Client: The target is a bacterial acyl-CoA thioesterase: MWATDAASKALGMEIEDVGPGSARVSMRVREDMVNGWDICHGGLIATLADSTFAVACNSHGGVTVASGFQIDFLEPARLGDVLVAEAREVVLRGRSGIYDVTVRRGDTVIAEFRGRSRTVKETS

The starting design is a 65-residue minibinder: SLEEEIEIIRILMAQAEVRKQMIEEVIREDAEDPEDYERIARLVRKYFRAVEEELQERLEELESQ

Where do they meet?

Consultant: The binder's first helix runs from target Val63 past Asp50 and Phe69 to His41. Its second returns over target Met33 and Leu44 toward Leu11 and Ala7. The structures and every effect on binding are computational predictions, not measurements.

Client: How does a candidate with Ile40Thr and Ala50Trp fare?

Consultant: It ranks worse. On the second helix, Thr40 hydrogen-bonds to target His41 but loses target Met33, while Trp50 reaches nothing new. Lost hydrophobic contact may be the cost.

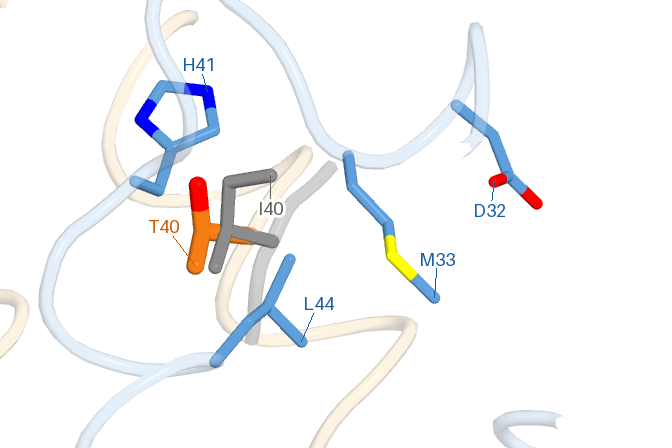
Ile40Thr near target Met33, His41 and Leu44, with the old side chain gray, the new orange and the target blue. Each close-up shows one of several predicted models, with close polar atoms joined by dashes; the text counts only contacts that most of the models share.

Client: What about Ile11Trp, Asp30Leu, Asp36Thr and Val51Ala?

Consultant: They are predicted to diminish binding greatly. Trp11 gains target Val63 and Val120, but removing the aspartates eliminates hydrogen bonds to target His41 and the Gly42 backbone, which probably matters more.

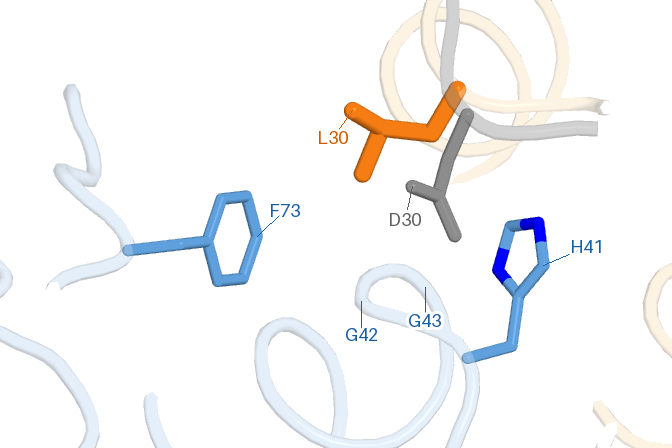
Asp30Leu beside target His41, Gly42 and Phe73.

Client: And Asp36Glu with Tyr47Phe?

Consultant: That candidate ranks better and becomes the incumbent, the design subsequent replacements build on. The longer Glu36 keeps its hydrogen bond to target His41 and also lies against it. Phe47 gives up a bond to target Ser51 but adds target Met13 to largely hydrophobic surroundings. Either could explain the gain.

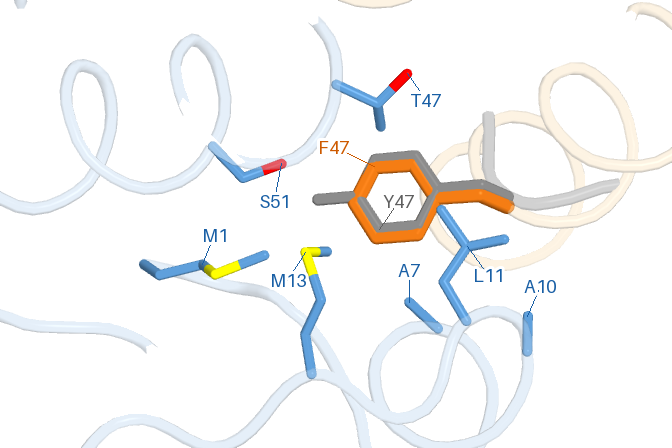
Tyr47Phe among target Leu11, Met13 and Ser51.

Client: What do Arg19Ala, Met22Phe, Glu36Ser and Leu43Met do?

Consultant: They make a far poorer predicted binder. Ala19 cannot keep the salt bridge to target Asp50, and Ser36 scarcely reaches target His41. Met43 adds target Leu11, apparently too little compensation for those polar links.

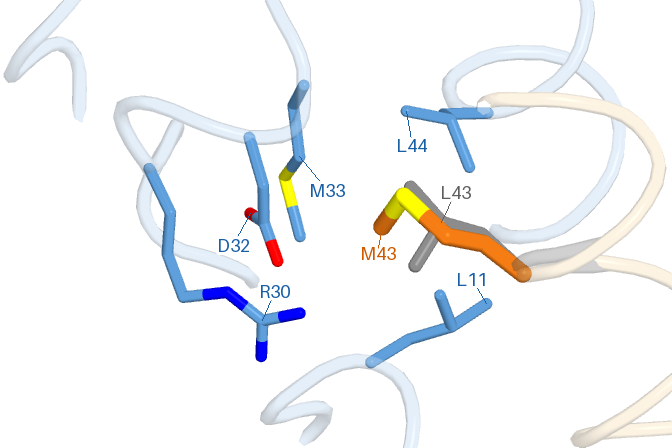
Leu43Met near target Leu11, Met33 and Leu44.

Client: Suppose we take Met22Phe, Val26Ile, Glu36Arg and Leu43Gln?

Consultant: That is computed to be highly unfavorable. Arg36 loses the hydrogen bond to target His41. Gln43 bonds to target Arg30 and Asp32 but abandons target Met33 and Leu44, suggesting that polar bonds substitute poorly for leucine's hydrophobic fit.

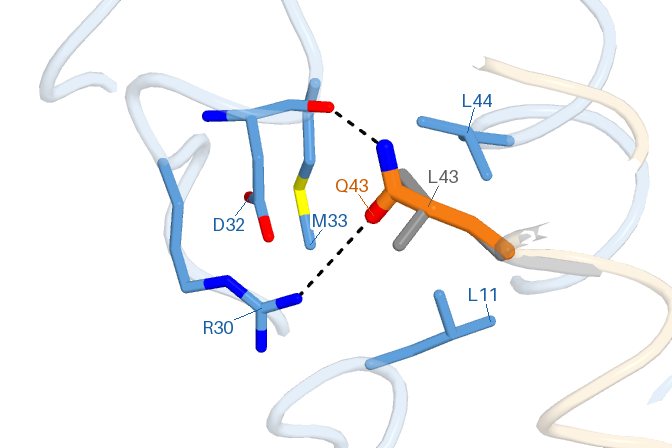
Leu43Gln with target Arg30, Asp32, Met33 and Leu44.

Client: How about Ile23Leu, Ile40Tyr, Phe47Trp and Ala50Trp?

Consultant: The candidate ranks far worse. Leu23 loses target Gly43, and Tyr40 exchanges target Leu44 for backbone hydrogen bonds. Binder Asp30 and Glu36 also lose their respective bonds to target Gly42 and His41, so three enlarged side chains may be displacing the binder.

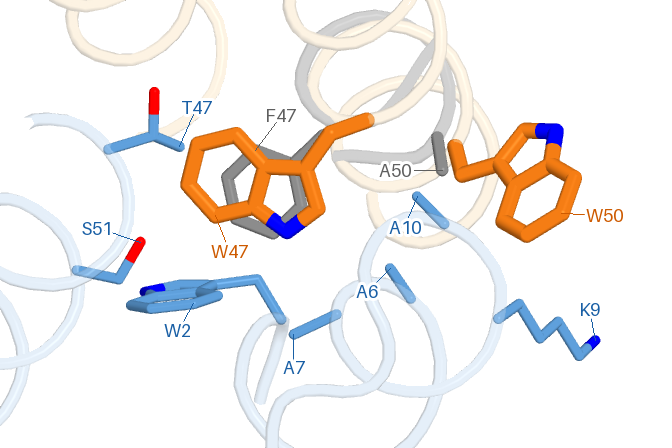
Phe47Trp and Ala50Trp near target Ala6, Ala7, Ala10 and Ser51.

Client: What happens with Gln15Ser, Met22Gln, Val26Ile and Val51Ile?

Consultant: They are predicted to boost binding, and all four join the incumbent. Gln22 adds a hydrogen bond to the backbone of target Phe69. Ile26 trades target Ala46 for Gly42 and Phe69, Ile51 settles against target Ala7, and Ser15 preserves the backbone bond to target Ala66. The extra bond and fuller packing may both contribute.

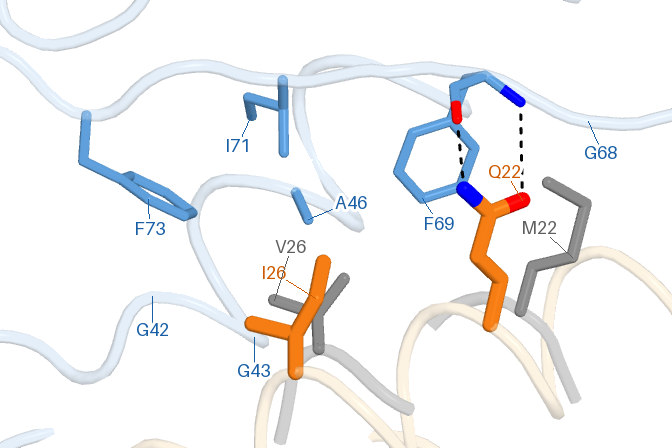
Val26Ile and Met22Gln beside target Gly42, Phe69 and Phe73.

Client: And Asp30Gln with Glu54Val?

Consultant: Predicted binding is about the same, so the incumbent stays. Gln30 keeps the bond to target Gly42 but not His41, while Val54 meets target Thr4. These effects may be small or may cancel.

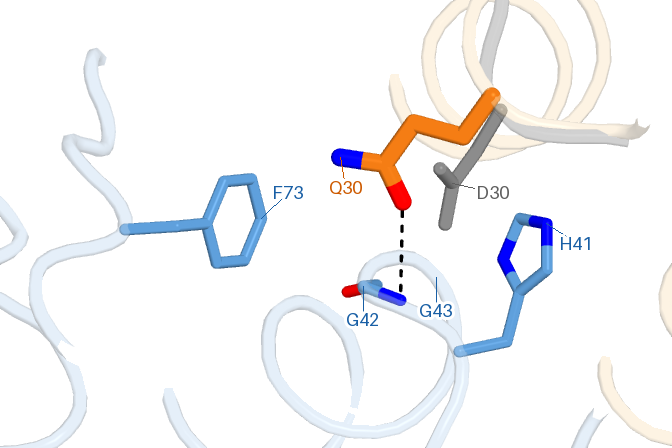
Asp30Gln near target His41 and Gly42.

Client: Where do Ile11Leu, Ser15Trp, Val18Gln and Leu55Ile lead?

Consultant: To a better predicted binder, the new incumbent. Trp15 retains the bond to target Ala66 while spreading over target Phe53, Ala54 and Val65, a hydrophobic patch that plausibly suits its broad ring. Leu11 shifts from target Val65 to Val120, and Gln18 stays peripheral. Target Met1 now meets binder Ile55, Ile9, Glu54 and Arg58. No single replacement can take the credit.

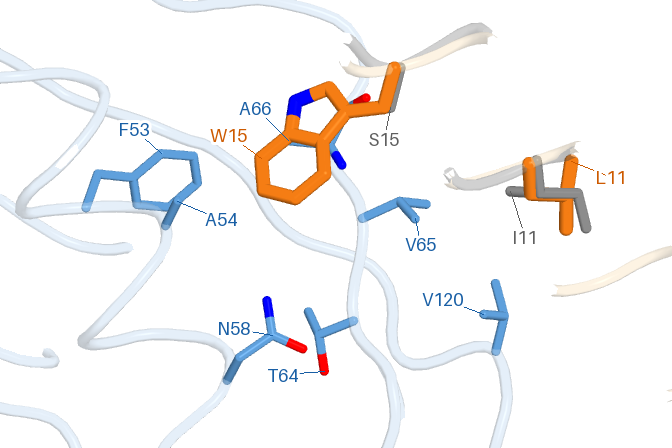
Ser15Trp and Ile11Leu with target Phe53, Ala54, Val65 and Val120.

Client: What about Ile8Leu, Ile40Leu, Leu43Tyr and Ile55Phe?

Consultant: They are predicted to weaken binding sharply. Binder positions 40 and 43 both lose target Met33 and Leu44, although Tyr43 bonds to target Asp32. Phe55 only grazes target Met1. Shape seems to matter alongside hydrophobicity.

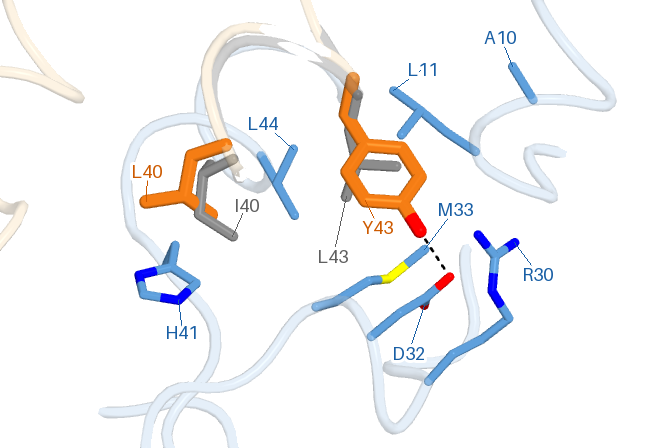
Leu43Tyr and Ile40Leu around target Asp32, Met33 and Leu44.

Client: How do Ile26Asn and Val44Thr compare?

Consultant: They rank worse. Polar Asn26 withdraws from target Gly42, Phe69 and Phe73. Binder position 44 is marginal to the interface either way, so losing those aromatic neighbors is the likelier cause.

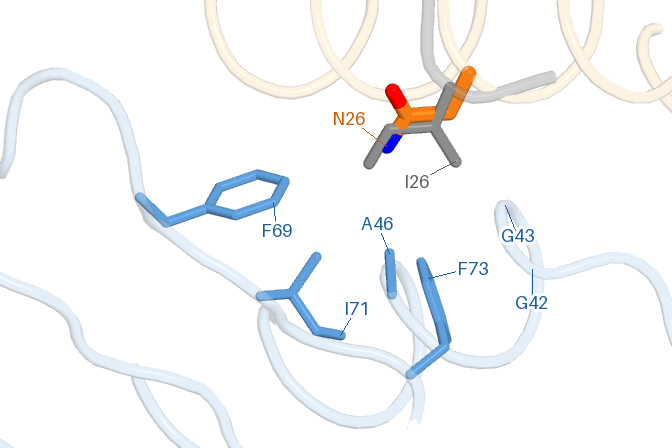
Ile26Asn near target Gly42, Phe69 and Phe73.

Client: And Ile8Val, Gln22Asn, Glu32Asn and Ile51Ala?

Consultant: That candidate is a much poorer predicted binder. Val8 loses target Val120 and Lys121, Asn22 misses the backbone bond to target Phe69, and Ala51 recedes from target Trp2 and Ala7. Binder loop position 32 has little contact to lose. Each side chain shortens, so insufficient reach is a plausible reason.

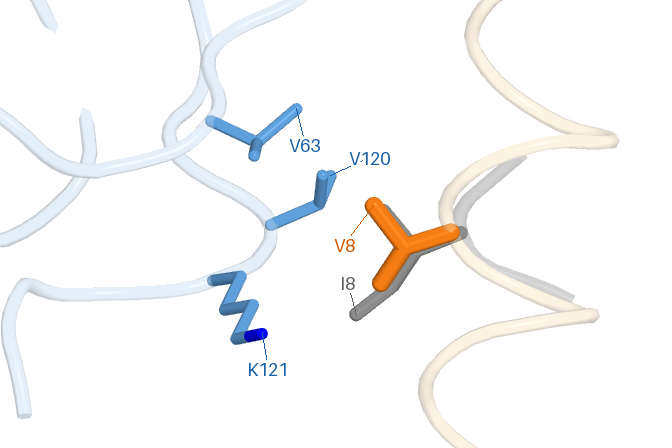
Ile8Val beside target Val63, Val120 and Lys121.

Client: What of Gln22Asn, Glu36Met, Ile40Gln and Leu43Gln?

Consultant: Together they are computed to be unfavorable. Positions 22 and 36 lose their hydrogen bonds to target Phe69 and His41. Both new glutamines find backbone partners but leave target Met33, again hinting that this patch prefers nonpolar cover.

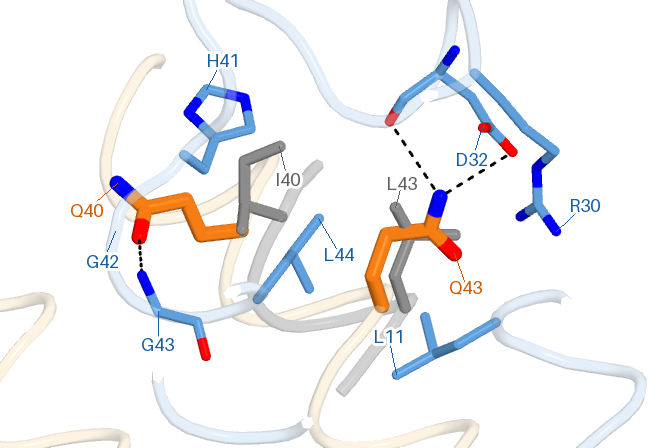
Leu43Gln and Ile40Gln among target Asp32, His41, Gly43 and Leu44.

Client: How about Ile9Thr and Arg58Ser?

Consultant: They rank about level, leaving the incumbent in place. Both positions let go of target Met1, so those two contacts appear dispensable.

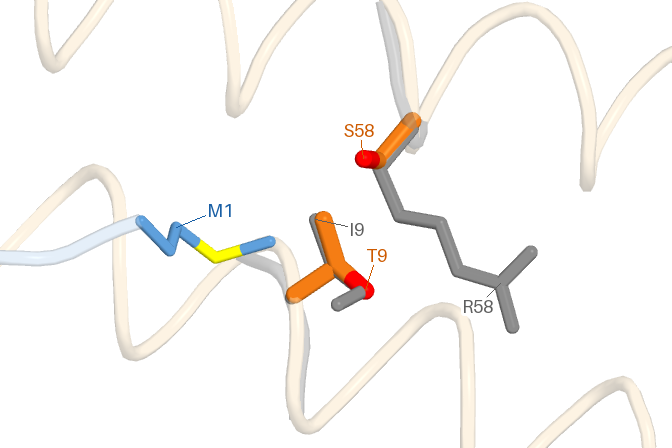
Arg58Ser and Ile9Thr with target Met1.

Client: And Glu36Asp with Phe48Trp?

Consultant: The pair is predicted to diminish binding substantially. Asp36 still bonds to target His41 but no longer rests against it. Trp48 hardly contacts the target, yet binder Trp15 loses target Phe53 and Ala54. The added bulk may act indirectly; the local contacts alone don't explain so large a drop.

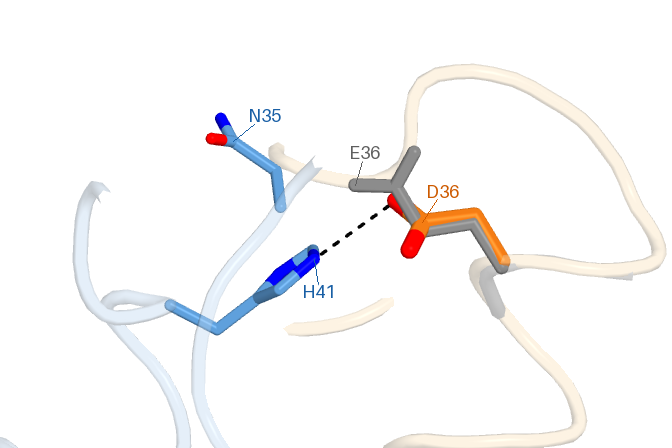
Glu36Asp near target Asn35 and His41.

Client: What comes of Phe47Tyr, Phe48Tyr, Ala50Arg and Ile51Leu?

Consultant: They rank far worse. Hydrogen bonds appear to target Ser51, Asp50 and Ala6, but Tyr47 loses target Met13, and Leu51 pulls away from target Trp2 and Ala7. Burying polar groups means stripping off water, and the new bonds may not repay that plus the lost packing.

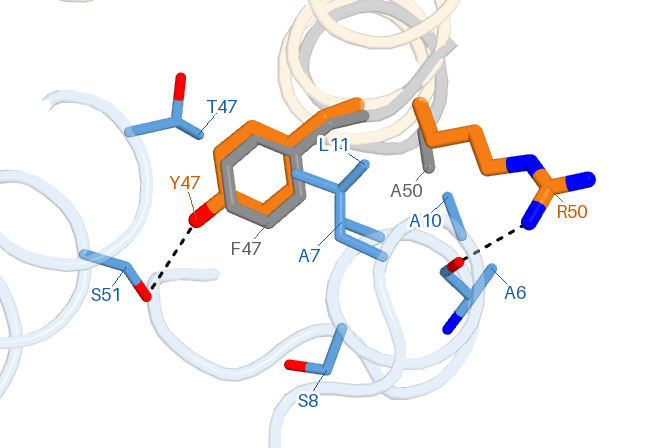
Phe47Tyr and Ala50Arg beside target Ala6, Ala7 and Ser51.

Client: How do Trp15Ser, Arg19Lys, Ile26Val and Phe47Gln fare?

Consultant: They are predicted to weaken binding. Lys19 preserves the salt bridge to target Asp50, but Ser15 loses target Phe53 and Ala54, Val26 loses target Phe69, and Gln47 trades target Met13 and Thr47 for a bond to Ser51. Reduced hydrophobic coverage is the likely common thread.

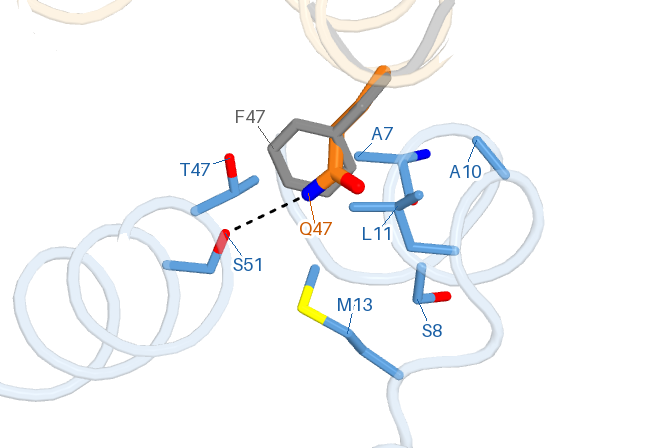
Phe47Gln among target Leu11, Met13, Thr47 and Ser51.

Client: Which design ranks best overall?

Consultant: The incumbent carrying Ile11Leu, Gln15Trp, Val18Gln, Met22Gln, Val26Ile, Asp36Glu, Tyr47Phe, Val51Ile and Leu55Ile. It ranks far better than the start, with a confidently predicted interface: SLEEEIEIIRLLMAWAEQRKQQIEEIIREDAEDPEEYERIARLVRKFFRAIEEEIQERLEELESQ

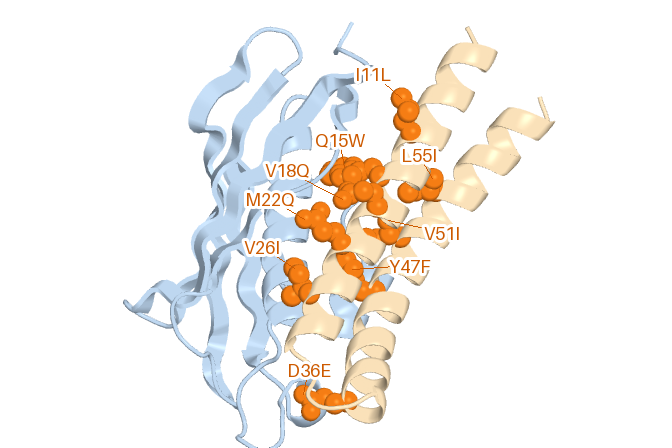
The final complex, with the target pale blue, the binder pale orange and side chains that differ from the start as orange spheres.

Client: So what does this target want from a binder?

Consultant: The predictions favor closely fitted hydrophobic side chains, though grouped replacements make each position's role an inference. On the first helix, that means Ile8 against target Val63 and Val120, Trp15 over target Phe53 and Ala54, and Ile23 and Ile26 around target Phe69. On the second, it means Ile40 and Leu43 covering target Met33 and Leu44, Phe47 by target Leu11 and Met13, and Ile51 against target Trp2 and Ala7.

They also favor a few polar anchors: a positive charge at binder position 19 for target Asp50, Gln22 reaching the target Phe69 backbone, a hydrogen-bonding side chain at 30 for target Gly42, and Glu36 for target His41.

They disfavor candidates that shorten these side chains, put large residues at binder positions 40, 43 or 50, or place tryptophan at 47 or 48. Above all, they argue against giving up fitted hydrophobic contacts merely to add hydrogen bonds.